Q: The target is a DUF1491 domain-containing protein from Rhodobacterales.

Target sequence: MSEIGMTLSRLSSDSWISSYRQHLQLEGIPFYILKKGNSVAGSILIKVSMSGDLAKVYHNVLDAKGDSNWDVLIEGNHEEIDKSLERQISFDSDLWLLEVEEKEGKCLLDKPFLKRG

Starting minibinder sequence: MAADGYPLDPDDPALRAFFESLDPETDYSPDEAAEREFREFLERNGVRPEDYFPPGMPPERIRRRIGLLVRLALRERAAR

Here is the predicted structure of the unmutated complex.
Amino acid sequence: MSEIGMTLSRLSSDSWISSYRQHLQLEGIPFYILKKGNSVAGSILIKVSMSGDLAKVYHNVLDAKGDSNWDVLIEGNHEEIDKSLERQISFDSDLWLLEVEEKEGKCLLDKPFLKRG
Amino acid sequence: MAADGYPLDPDDPALRAFFESLDPETDYSPDEAAEREFREFLERNGVRPEDYFPPGMPPERIRRRIGLLVRLALRERAAR
Repeated sequence: MSEIGMTLSRLSSDSWISSYRQHLQLEGIPFYILKKGNSVAGSILIKVSMSGDLAKVYHNVLDAKGDSNWDVLIEGNHEEIDKSLERQISFDSDLWLLEVEEKEGKCLLDKPFLKRG
Repeated sequence: MAADGYPLDPDDPALRAFFESLDPETDYSPDEAAEREFREFLERNGVRPEDYFPPGMPPERIRRRIGLLVRLALRERAAR
């Protein structure tokens, strides 16, 4: 659950999601919760739906310094992506599944204020 | 798009009741099957489908999303 030495600065999953939703709302970017997960420590998958039947799924990974970052887990069309997400949820019911709709893939996850650390 | 940004709230009691009412023996692999049941649910609750999904969302994407939600709900039920 916790990263080495970084747990004190990390928001619970539900608090982080609430903050993320508000940032997206300010940019006019539609946001949906497709499946709720564990409120404290549930891992978060974010599907970004773009134009042209394209989507990316972001997940959180640790970099070499032990800081969490958002990285692309899966990229493809909606059918391929949704089947993969259905499978992952079946193996981990604590996962959060979020969806963001933005035609060019703008999802704010590259912004420092949305790091989970 | 709803002002609070949660047009498909998984904790909505009516929505949860809908997912609990689904027959797990029915094949919801076709998105159309799930969409038909979901639209009937909306009508039973006095909700127009256009009020639940923004007008700008393509019908195909709406159908696909409903299919995903139904299949996820059935998988979660099976795991309990």

A: Every structure and binding outcome here is a prediction from computer modelling, not a measurement.

Q: Does the binder variant with Asp4 to Trp, Leu68 to Arg and Arg75 to Gln enhance binding?

A: No, predicted binding falls sharply. In the starting design, Asp4 makes a backbone hydrogen bond to target Arg21, Leu68 rests against target Asp82 and Glu86, and Arg75 forms a salt bridge with that glutamate. The variant cannot be placed reliably, so its new contacts are unknown.

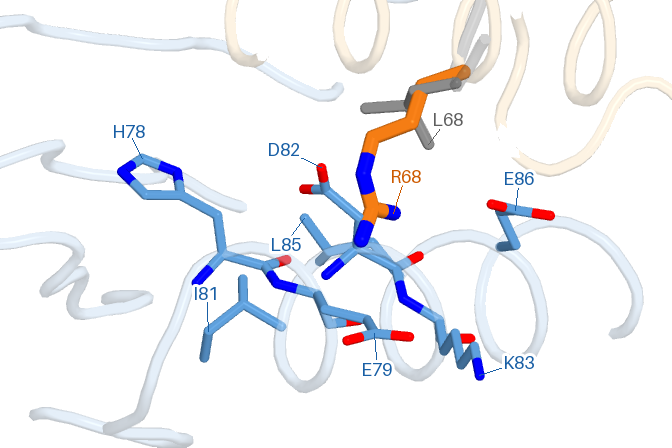
Leu68 to Arg is overlaid on the earlier pose near target Asp82 and Glu86, with the old side chain gray, the new one orange and target residues blue. Dashes in these pictures mark polar contacts in a single prediction; the discussion ignores those that don't recur across predictions.

Q: Would Arg64 to Leu, Arg65 to Phe and Arg71 to Lys bind better or worse than the starting design?

A: Far worse, by prediction, with no dependable pose. Originally, Arg64 touches target His78, Arg65 pairs with target Glu99 and Glu101, and Arg71 pairs with target Glu86. Removing positive charge opposite this acidic surface is a plausible cost.

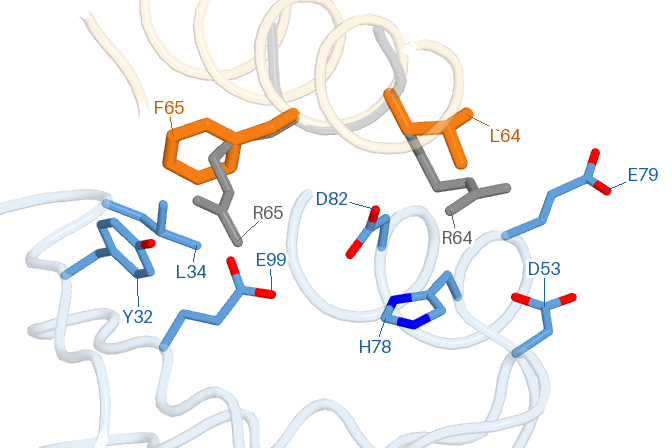
Arg65 to Phe and Arg64 to Leu are overlaid on the earlier pose near target Tyr32, His78 and Glu99.

Q: Would a variant with Leu68 to Val, Leu72 to Val and Arg75 to Tyr be preferred?

A: No, the starting design is expected to bind far better. Its leucines cover target Asp82, Glu86 and Ile89. Shorter valines may not reach them, and tyrosine lacks the charge of Arg75, but the variant's placement is too uncertain to check this.

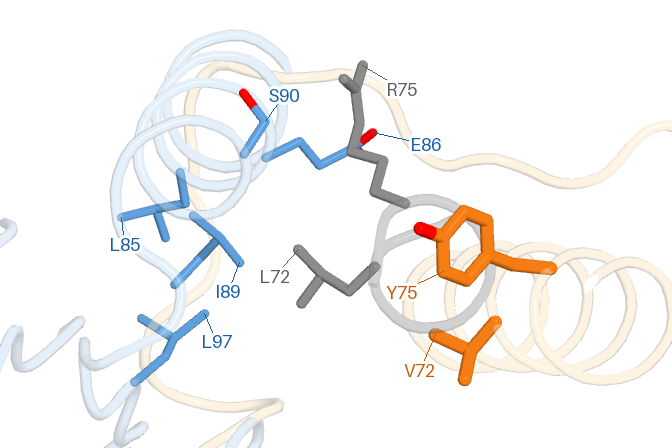
Arg75 to Tyr and Leu72 to Val are overlaid on the earlier pose beside target Glu86 and Ile89.

Q: How would you classify Gly5 to Ser, Met57 to Glu and Leu69 to Met: affinity-enhancing, affinity-reducing or neutral?

A: Strongly affinity-enhancing in the model, making this the best design so far, with all three substitutions carried forward. The contacts do not explain the gain. Ser5 has no stable partner, Met69 meets target Leu34 as leucine does, and Glu57 puts a negative charge near target Glu101.

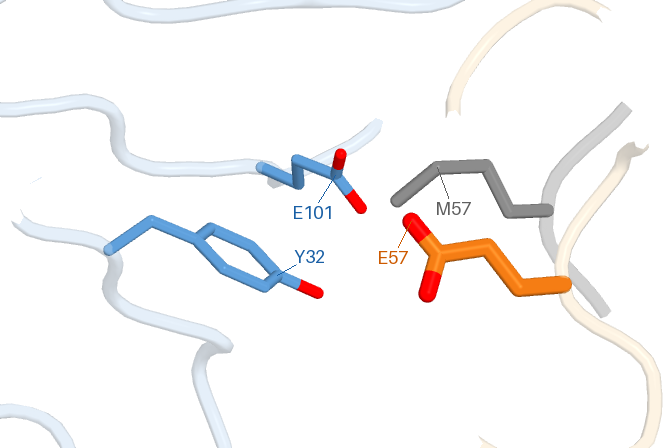
Met57 to Glu is shown with target Tyr32 and Glu101.

Q: What's the binding outcome of Glu57 to Lys, Arg64 to Phe and Arg71 to Asn?

A: A large predicted reduction from the best design so far. Phe64 loses arginine's hydrogen bond to target His78, and Asn71 offers target Glu86 a hydrogen bond in place of a salt bridge. These losses may outweigh any relief from removing the negative charge at binder position 57.

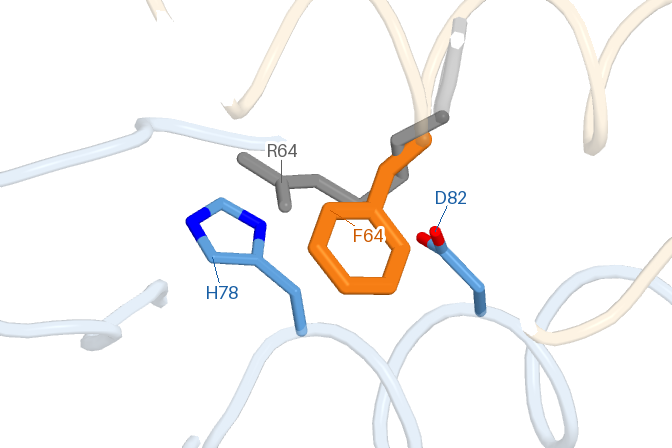
Arg64 to Phe is shown with target His78 and Asp82.

Q: Does the variant with Leu8 to Phe, Arg61 to Trp and Glu76 to Met enhance binding?

A: No, it reduces computed binding. Met76 gains contact with target Lys35, Ile89 and Ser93, while Phe8, like leucine, only grazes target Ile33. Trp61 gives up the salt bridge to target Glu101. The added packing apparently does not compensate for the combined costs.

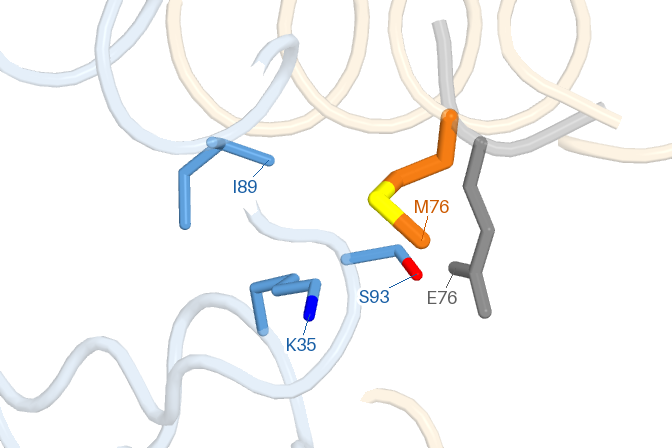
Glu76 to Met is shown with target Lys35, Ile89 and Ser93.

Q: Would Arg65 to Glu, Leu68 to Met and Leu72 to Ala bind better or worse than the best design so far?

A: Far worse in the model, which finds no reliable arrangement. Glu65 reverses a charge that faces target Glu99 and Glu101, probably turning attraction into repulsion. Ala72 also removes most of the side chain lying against target Ile89.

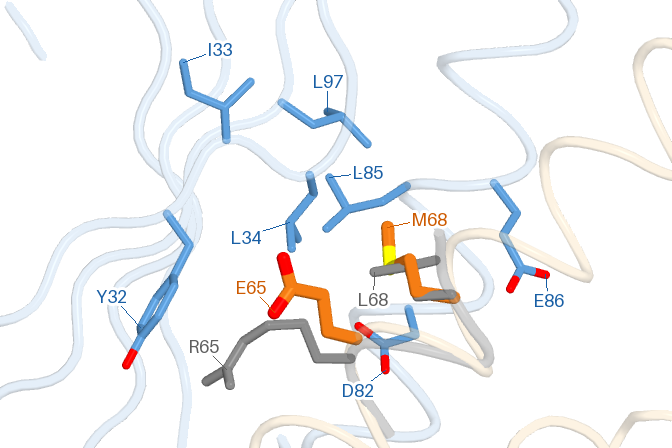
Leu68 to Met and Arg65 to Glu are shown with target Tyr32, Leu34, Asp82 and Glu86.

Q: Would Glu57 to His, Arg64 to Gln and Arg65 to Glu be preferred for engaging the target?

A: No, the best design so far is predicted to bind much better. The pose is again uncertain, this time with the binder's leucines intact. That adds suspicion to the reversal at binder position 65, although changing Arg64 beside target His78 may contribute.

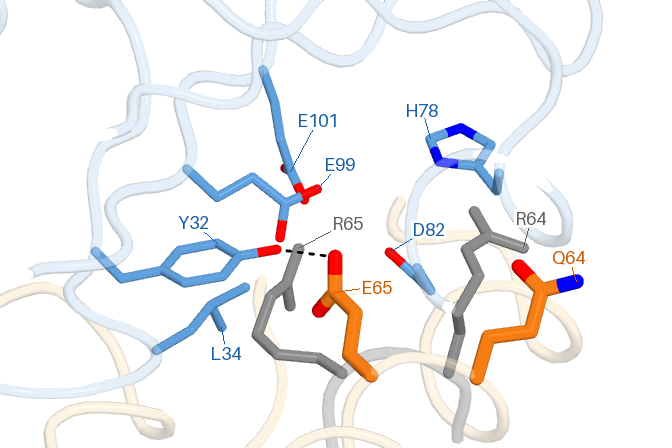
Arg65 to Glu and Arg64 to Gln are shown with target His78, Glu99 and Glu101.

Q: Is the variant with Tyr6 to Trp, Glu57 to Gln and Arg75 to Gln affinity-enhancing, affinity-reducing or neutral?

A: Neutral by prediction, so it is not kept. Trp6 loses tyrosine's contacts with target Arg21, Tyr32 and Ile33. Gln75 trades a salt bridge for a hydrogen bond to the backbone of target Glu86 and contact with target Ser90. Gln57 removes the like charge near target Glu101, so gains and losses may cancel.

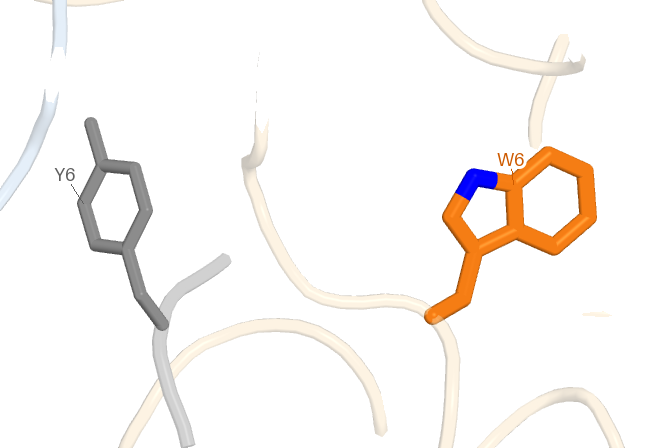
Tyr6 to Trp is shown with the old binder overlaid on the new pose and no target residue close enough to draw.

Q: What comes of Asp11 to Glu, Glu57 to Gln and Arg71 to Val?

A: A large reduction in modelled binding, with a shifted pose. Glu11 keeps the salt bridge to target Lys36, and Gln57 hydrogen bonds to target Tyr32. Val71 still touches target Glu86 but cannot pair with its charge, a likely contributor.

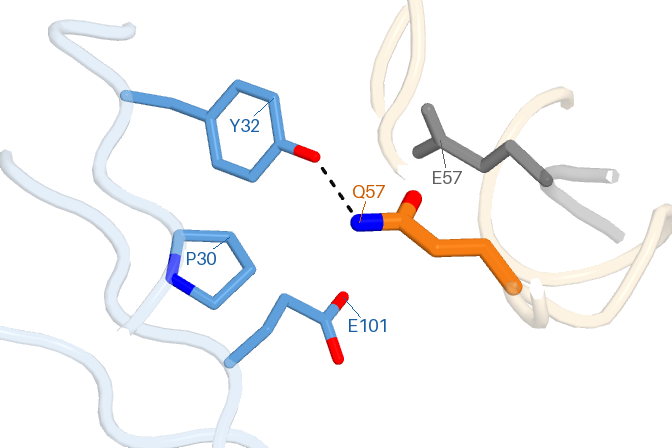
Glu57 to Gln is shown with target Pro30, Tyr32 and Glu101.

Q: Does combining Arg61 to Asn, Arg65 to Trp and Leu68 to Arg enhance binding?

A: No, expected binding drops greatly, and no trustworthy pose emerges. The arginines that pair with target Glu99 and Glu101 are gone. A new arginine at binder position 68 does not appear to compensate, despite the acidic target residues beside the original leucine.

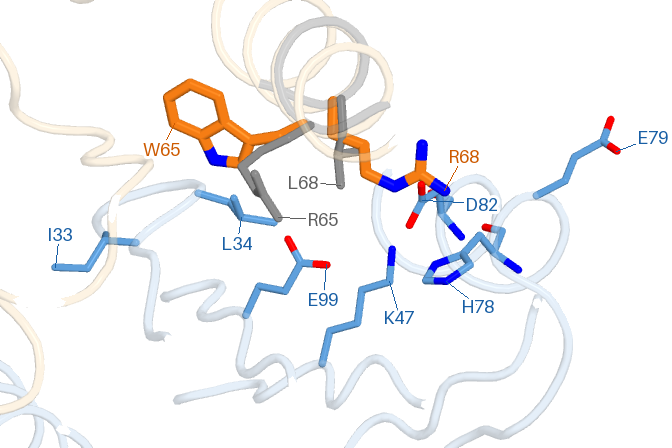
Arg65 to Trp and Leu68 to Arg are overlaid on the earlier pose near target Leu34, Asp82 and Glu99.

Q: Would the variant with Glu57 to Arg, Arg61 to Ser and Arg71 to Ala bind better or worse?

A: Worse than the best design so far, by prediction. Ser61 and Ala71 forfeit salt bridges to target Glu101 and Glu86, respectively. Arg57 finds no lasting partner, so its charge probably does little to replace them.

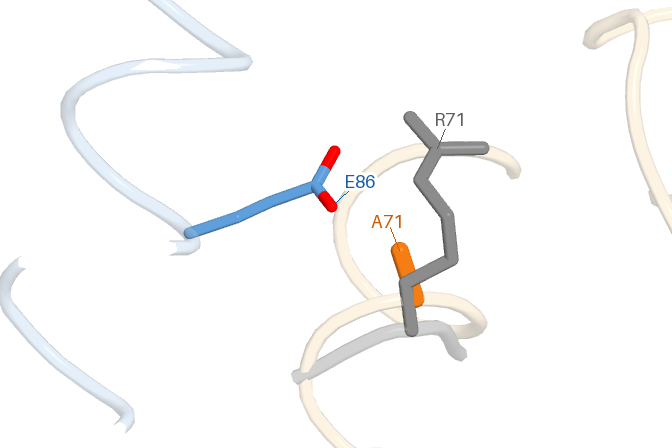
Arg71 to Ala is shown with target Glu86.

Q: Would Asp11 to Ser, Leu68 to Tyr and Arg75 to Gln be preferred?

A: No, the best design so far has much better computed binding. Tyr68 reaches further than leucine, adding target Leu34 and Leu97 and a hydrogen bond to the backbone of target Asp82. However, Ser11 and Gln75 lose salt bridges to target Lys36 and Glu86, and Arg71 fits less closely against that glutamate. These losses may outweigh the ring's extra contact.

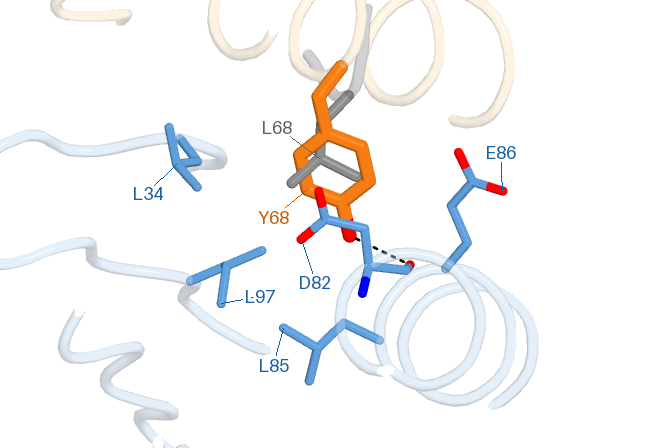
Leu68 to Tyr is shown with target Leu34, Asp82, Glu86 and Leu97.

Q: How would you classify the variant with Pro10 to Trp, Arg65 to His and Leu72 to Asn?

A: Strongly affinity-reducing in the model, with its placement unresolved. Histidine is shorter than arginine and mostly neutral, so it probably serves target Glu99 and Glu101 poorly. Asn72 is polar where leucine meets target Ile89, and Trp10 adds bulk where proline meets target Ile33 and Lys36.

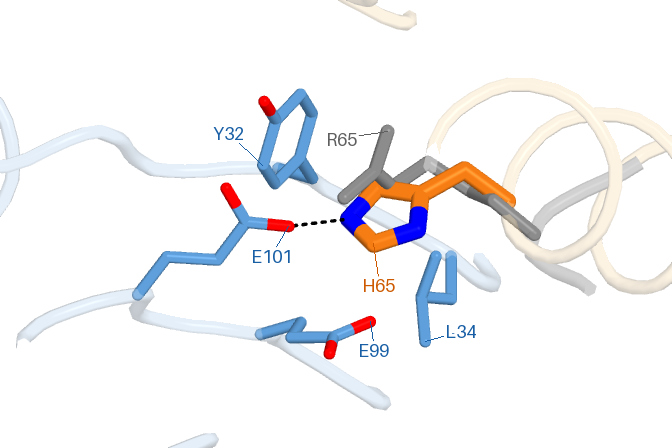
Arg65 to His is shown with target Tyr32, Leu34, Glu99 and Glu101.

Q: What's the binding outcome of Met69 to Leu, Arg71 to Lys and Arg75 to Gly?

A: A large predicted reduction. Leu69 still meets target Leu34, but neither Lys71 nor Gly75 keeps a salt bridge to target Glu86, and Leu68 loses contact with it too. Positive charge alone seems insufficient at binder position 71, and glycine may destabilize the helix.

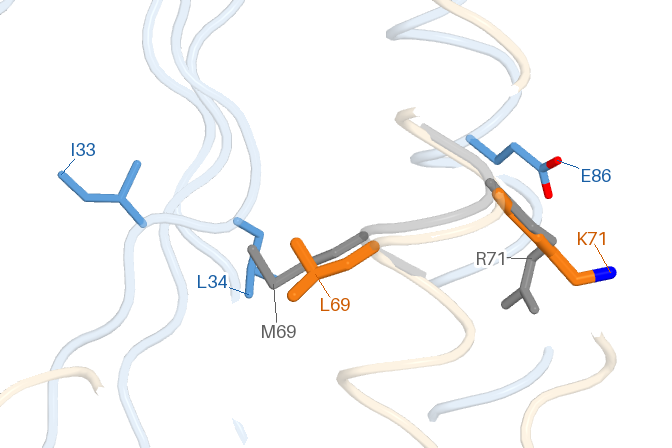
Met69 to Leu and Arg71 to Lys are shown with target Ile33, Leu34 and Glu86.

Q: Does the variant with Leu8 to Tyr, Pro10 to Tyr and Arg61 to Ser enhance binding?

A: Yes, it enhances predicted binding, and all three substitutions join the best design so far. Tyr8 rests against target Tyr32, where leucine only brushes target Ile33. Tyr10 keeps proline's contacts, adds target Lys35 and forms a backbone-to-backbone hydrogen bond with target Ile33. Unlike proline, tyrosine has a backbone NH, which may help the loop pair with this target strand. These gains seem to outweigh losing the Arg61 salt bridge to target Glu101.

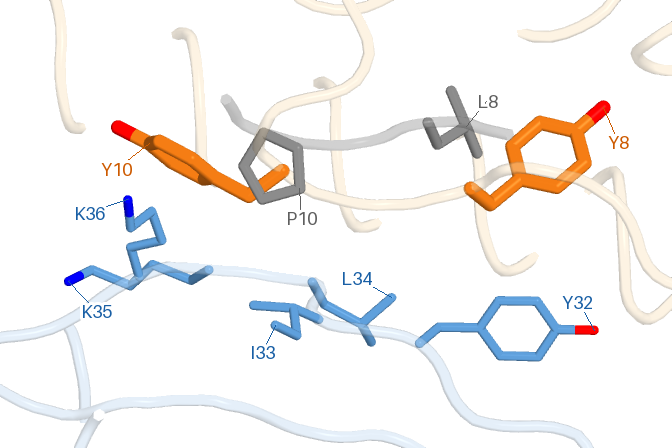
Pro10 to Tyr and Leu8 to Tyr are shown with target Tyr32 through Lys36.

Q: Would Phe41 to Trp, Pro49 to Ala and Ile62 to Ala bind better or worse than that design?

A: Worse, according to the model. None of these positions holds a stable contact with the target before or after, yet Arg65 loses its salt bridge to target Glu99. An indirect effect through the binder's own fold is possible.

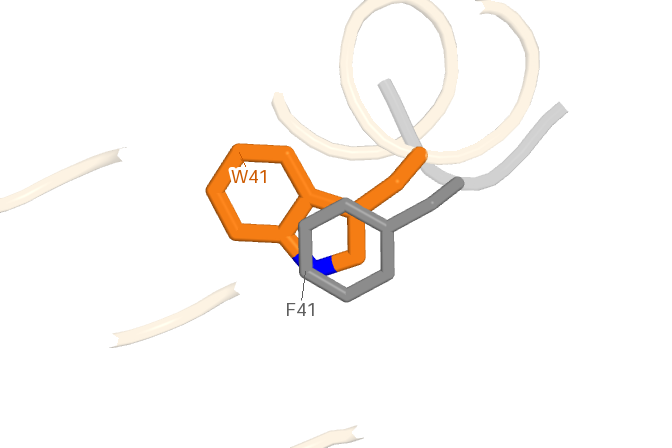
Phe41 to Trp is shown with no target residue close enough to draw.

Q: Would a variant with Asp9 to Glu, Tyr10 to Thr and Asp11 to Ala be preferred?

A: No, the best design so far is expected to bind far better. There, Asp9 and Asp11 pair with target Arg21 and Lys36, while Asp9 and Tyr10 hydrogen bond to the backbone of target Ile33. In the variant, all three positions disengage, the pose shifts and Tyr8 leaves target Tyr32, suggesting that the loop works as a unit.

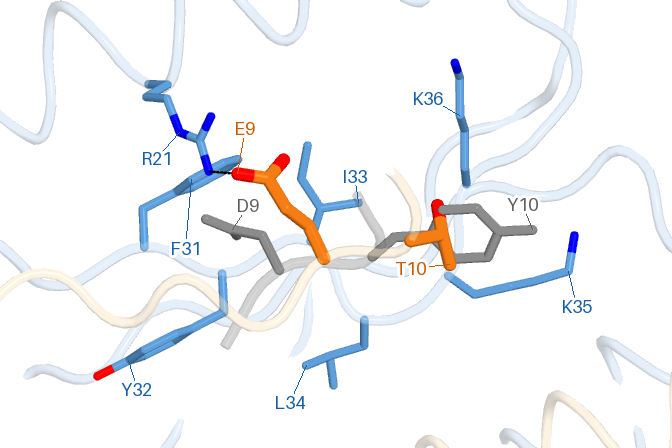
Tyr10 to Thr and Asp9 to Glu are shown with target Arg21, Ile33 and Lys36.

Q: Is Asp11 to Met with Arg64 to Trp and Leu68 to Phe affinity-enhancing, affinity-reducing or neutral?

A: Strongly affinity-reducing by prediction, without a well-defined pose. Methionine cannot keep the salt bridge to target Lys36, and the larger rings may fit poorly where Arg64 and Leu68 meet target His78, Asp82 and Glu86.

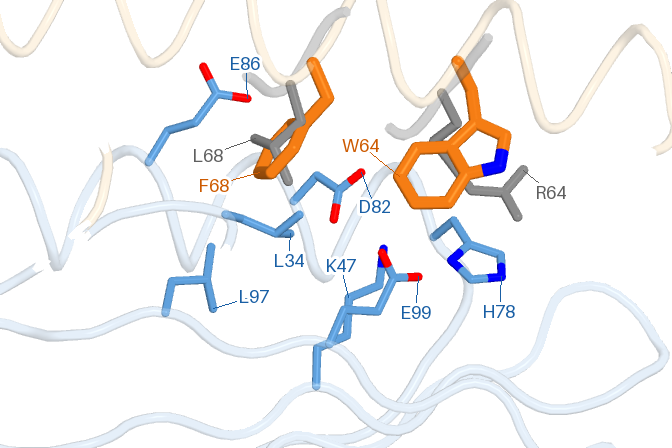
Leu68 to Phe and Arg64 to Trp are overlaid on the earlier pose near target His78, Asp82 and Glu86.

Q: Which design is best overall?

A: The one combining Gly5 to Ser, Met57 to Glu and Leu69 to Met with Leu8 to Tyr, Pro10 to Tyr and Arg61 to Ser. It is predicted to bind far better than the start, with a confidently modelled interface.

Final sequence: MAADSYPYDYDDPALRAFFESLDPETDYSPDEAAEREFREFLERNGVRPEDYFPPGEPPESIRRRIGLMVRLALRERAAR

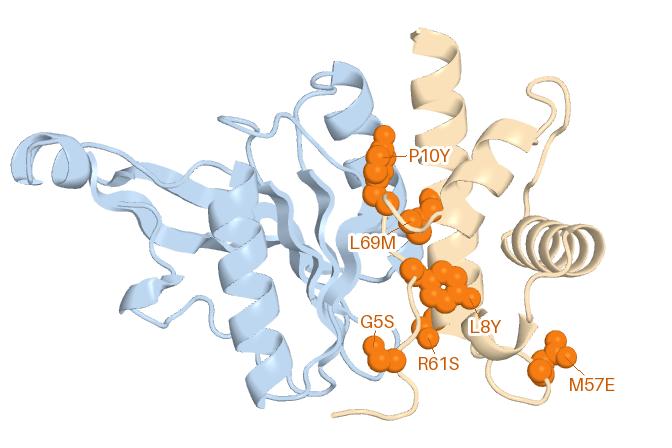
The whole final complex shows the target in pale blue, the binder in pale orange and side chains that differ from the start as orange spheres.

Q: What does this target want from a binder?

A: The predictions favor a loop lying along target Tyr32 to Lys36. Aromatic Tyr8 and Tyr10 of the binder supply packing and backbone pairing, while acidic Asp9 and Asp11 meet target Arg21 and Lys36.

They also favor arginines and aliphatic side chains on the binder's third helix. Arg65 pairs with target Glu99 and Glu101, Arg71 pairs with target Glu86, and Arg64 hydrogen bonds to target His78. Leu68 and Leu72 lie against the target helix from Asp82 to Ile89, and Met69 covers target Leu34. Binder positions 61 and 75 appear more tolerant.

Because the substitutions come in groups, individual roles remain inferences. Still, the predictions argue against replacing binder Arg64, Arg65 or Arg71, swapping those leucines for smaller, bulkier or polar residues, or disturbing the loop's aspartates, even when the variant gains contacts elsewhere.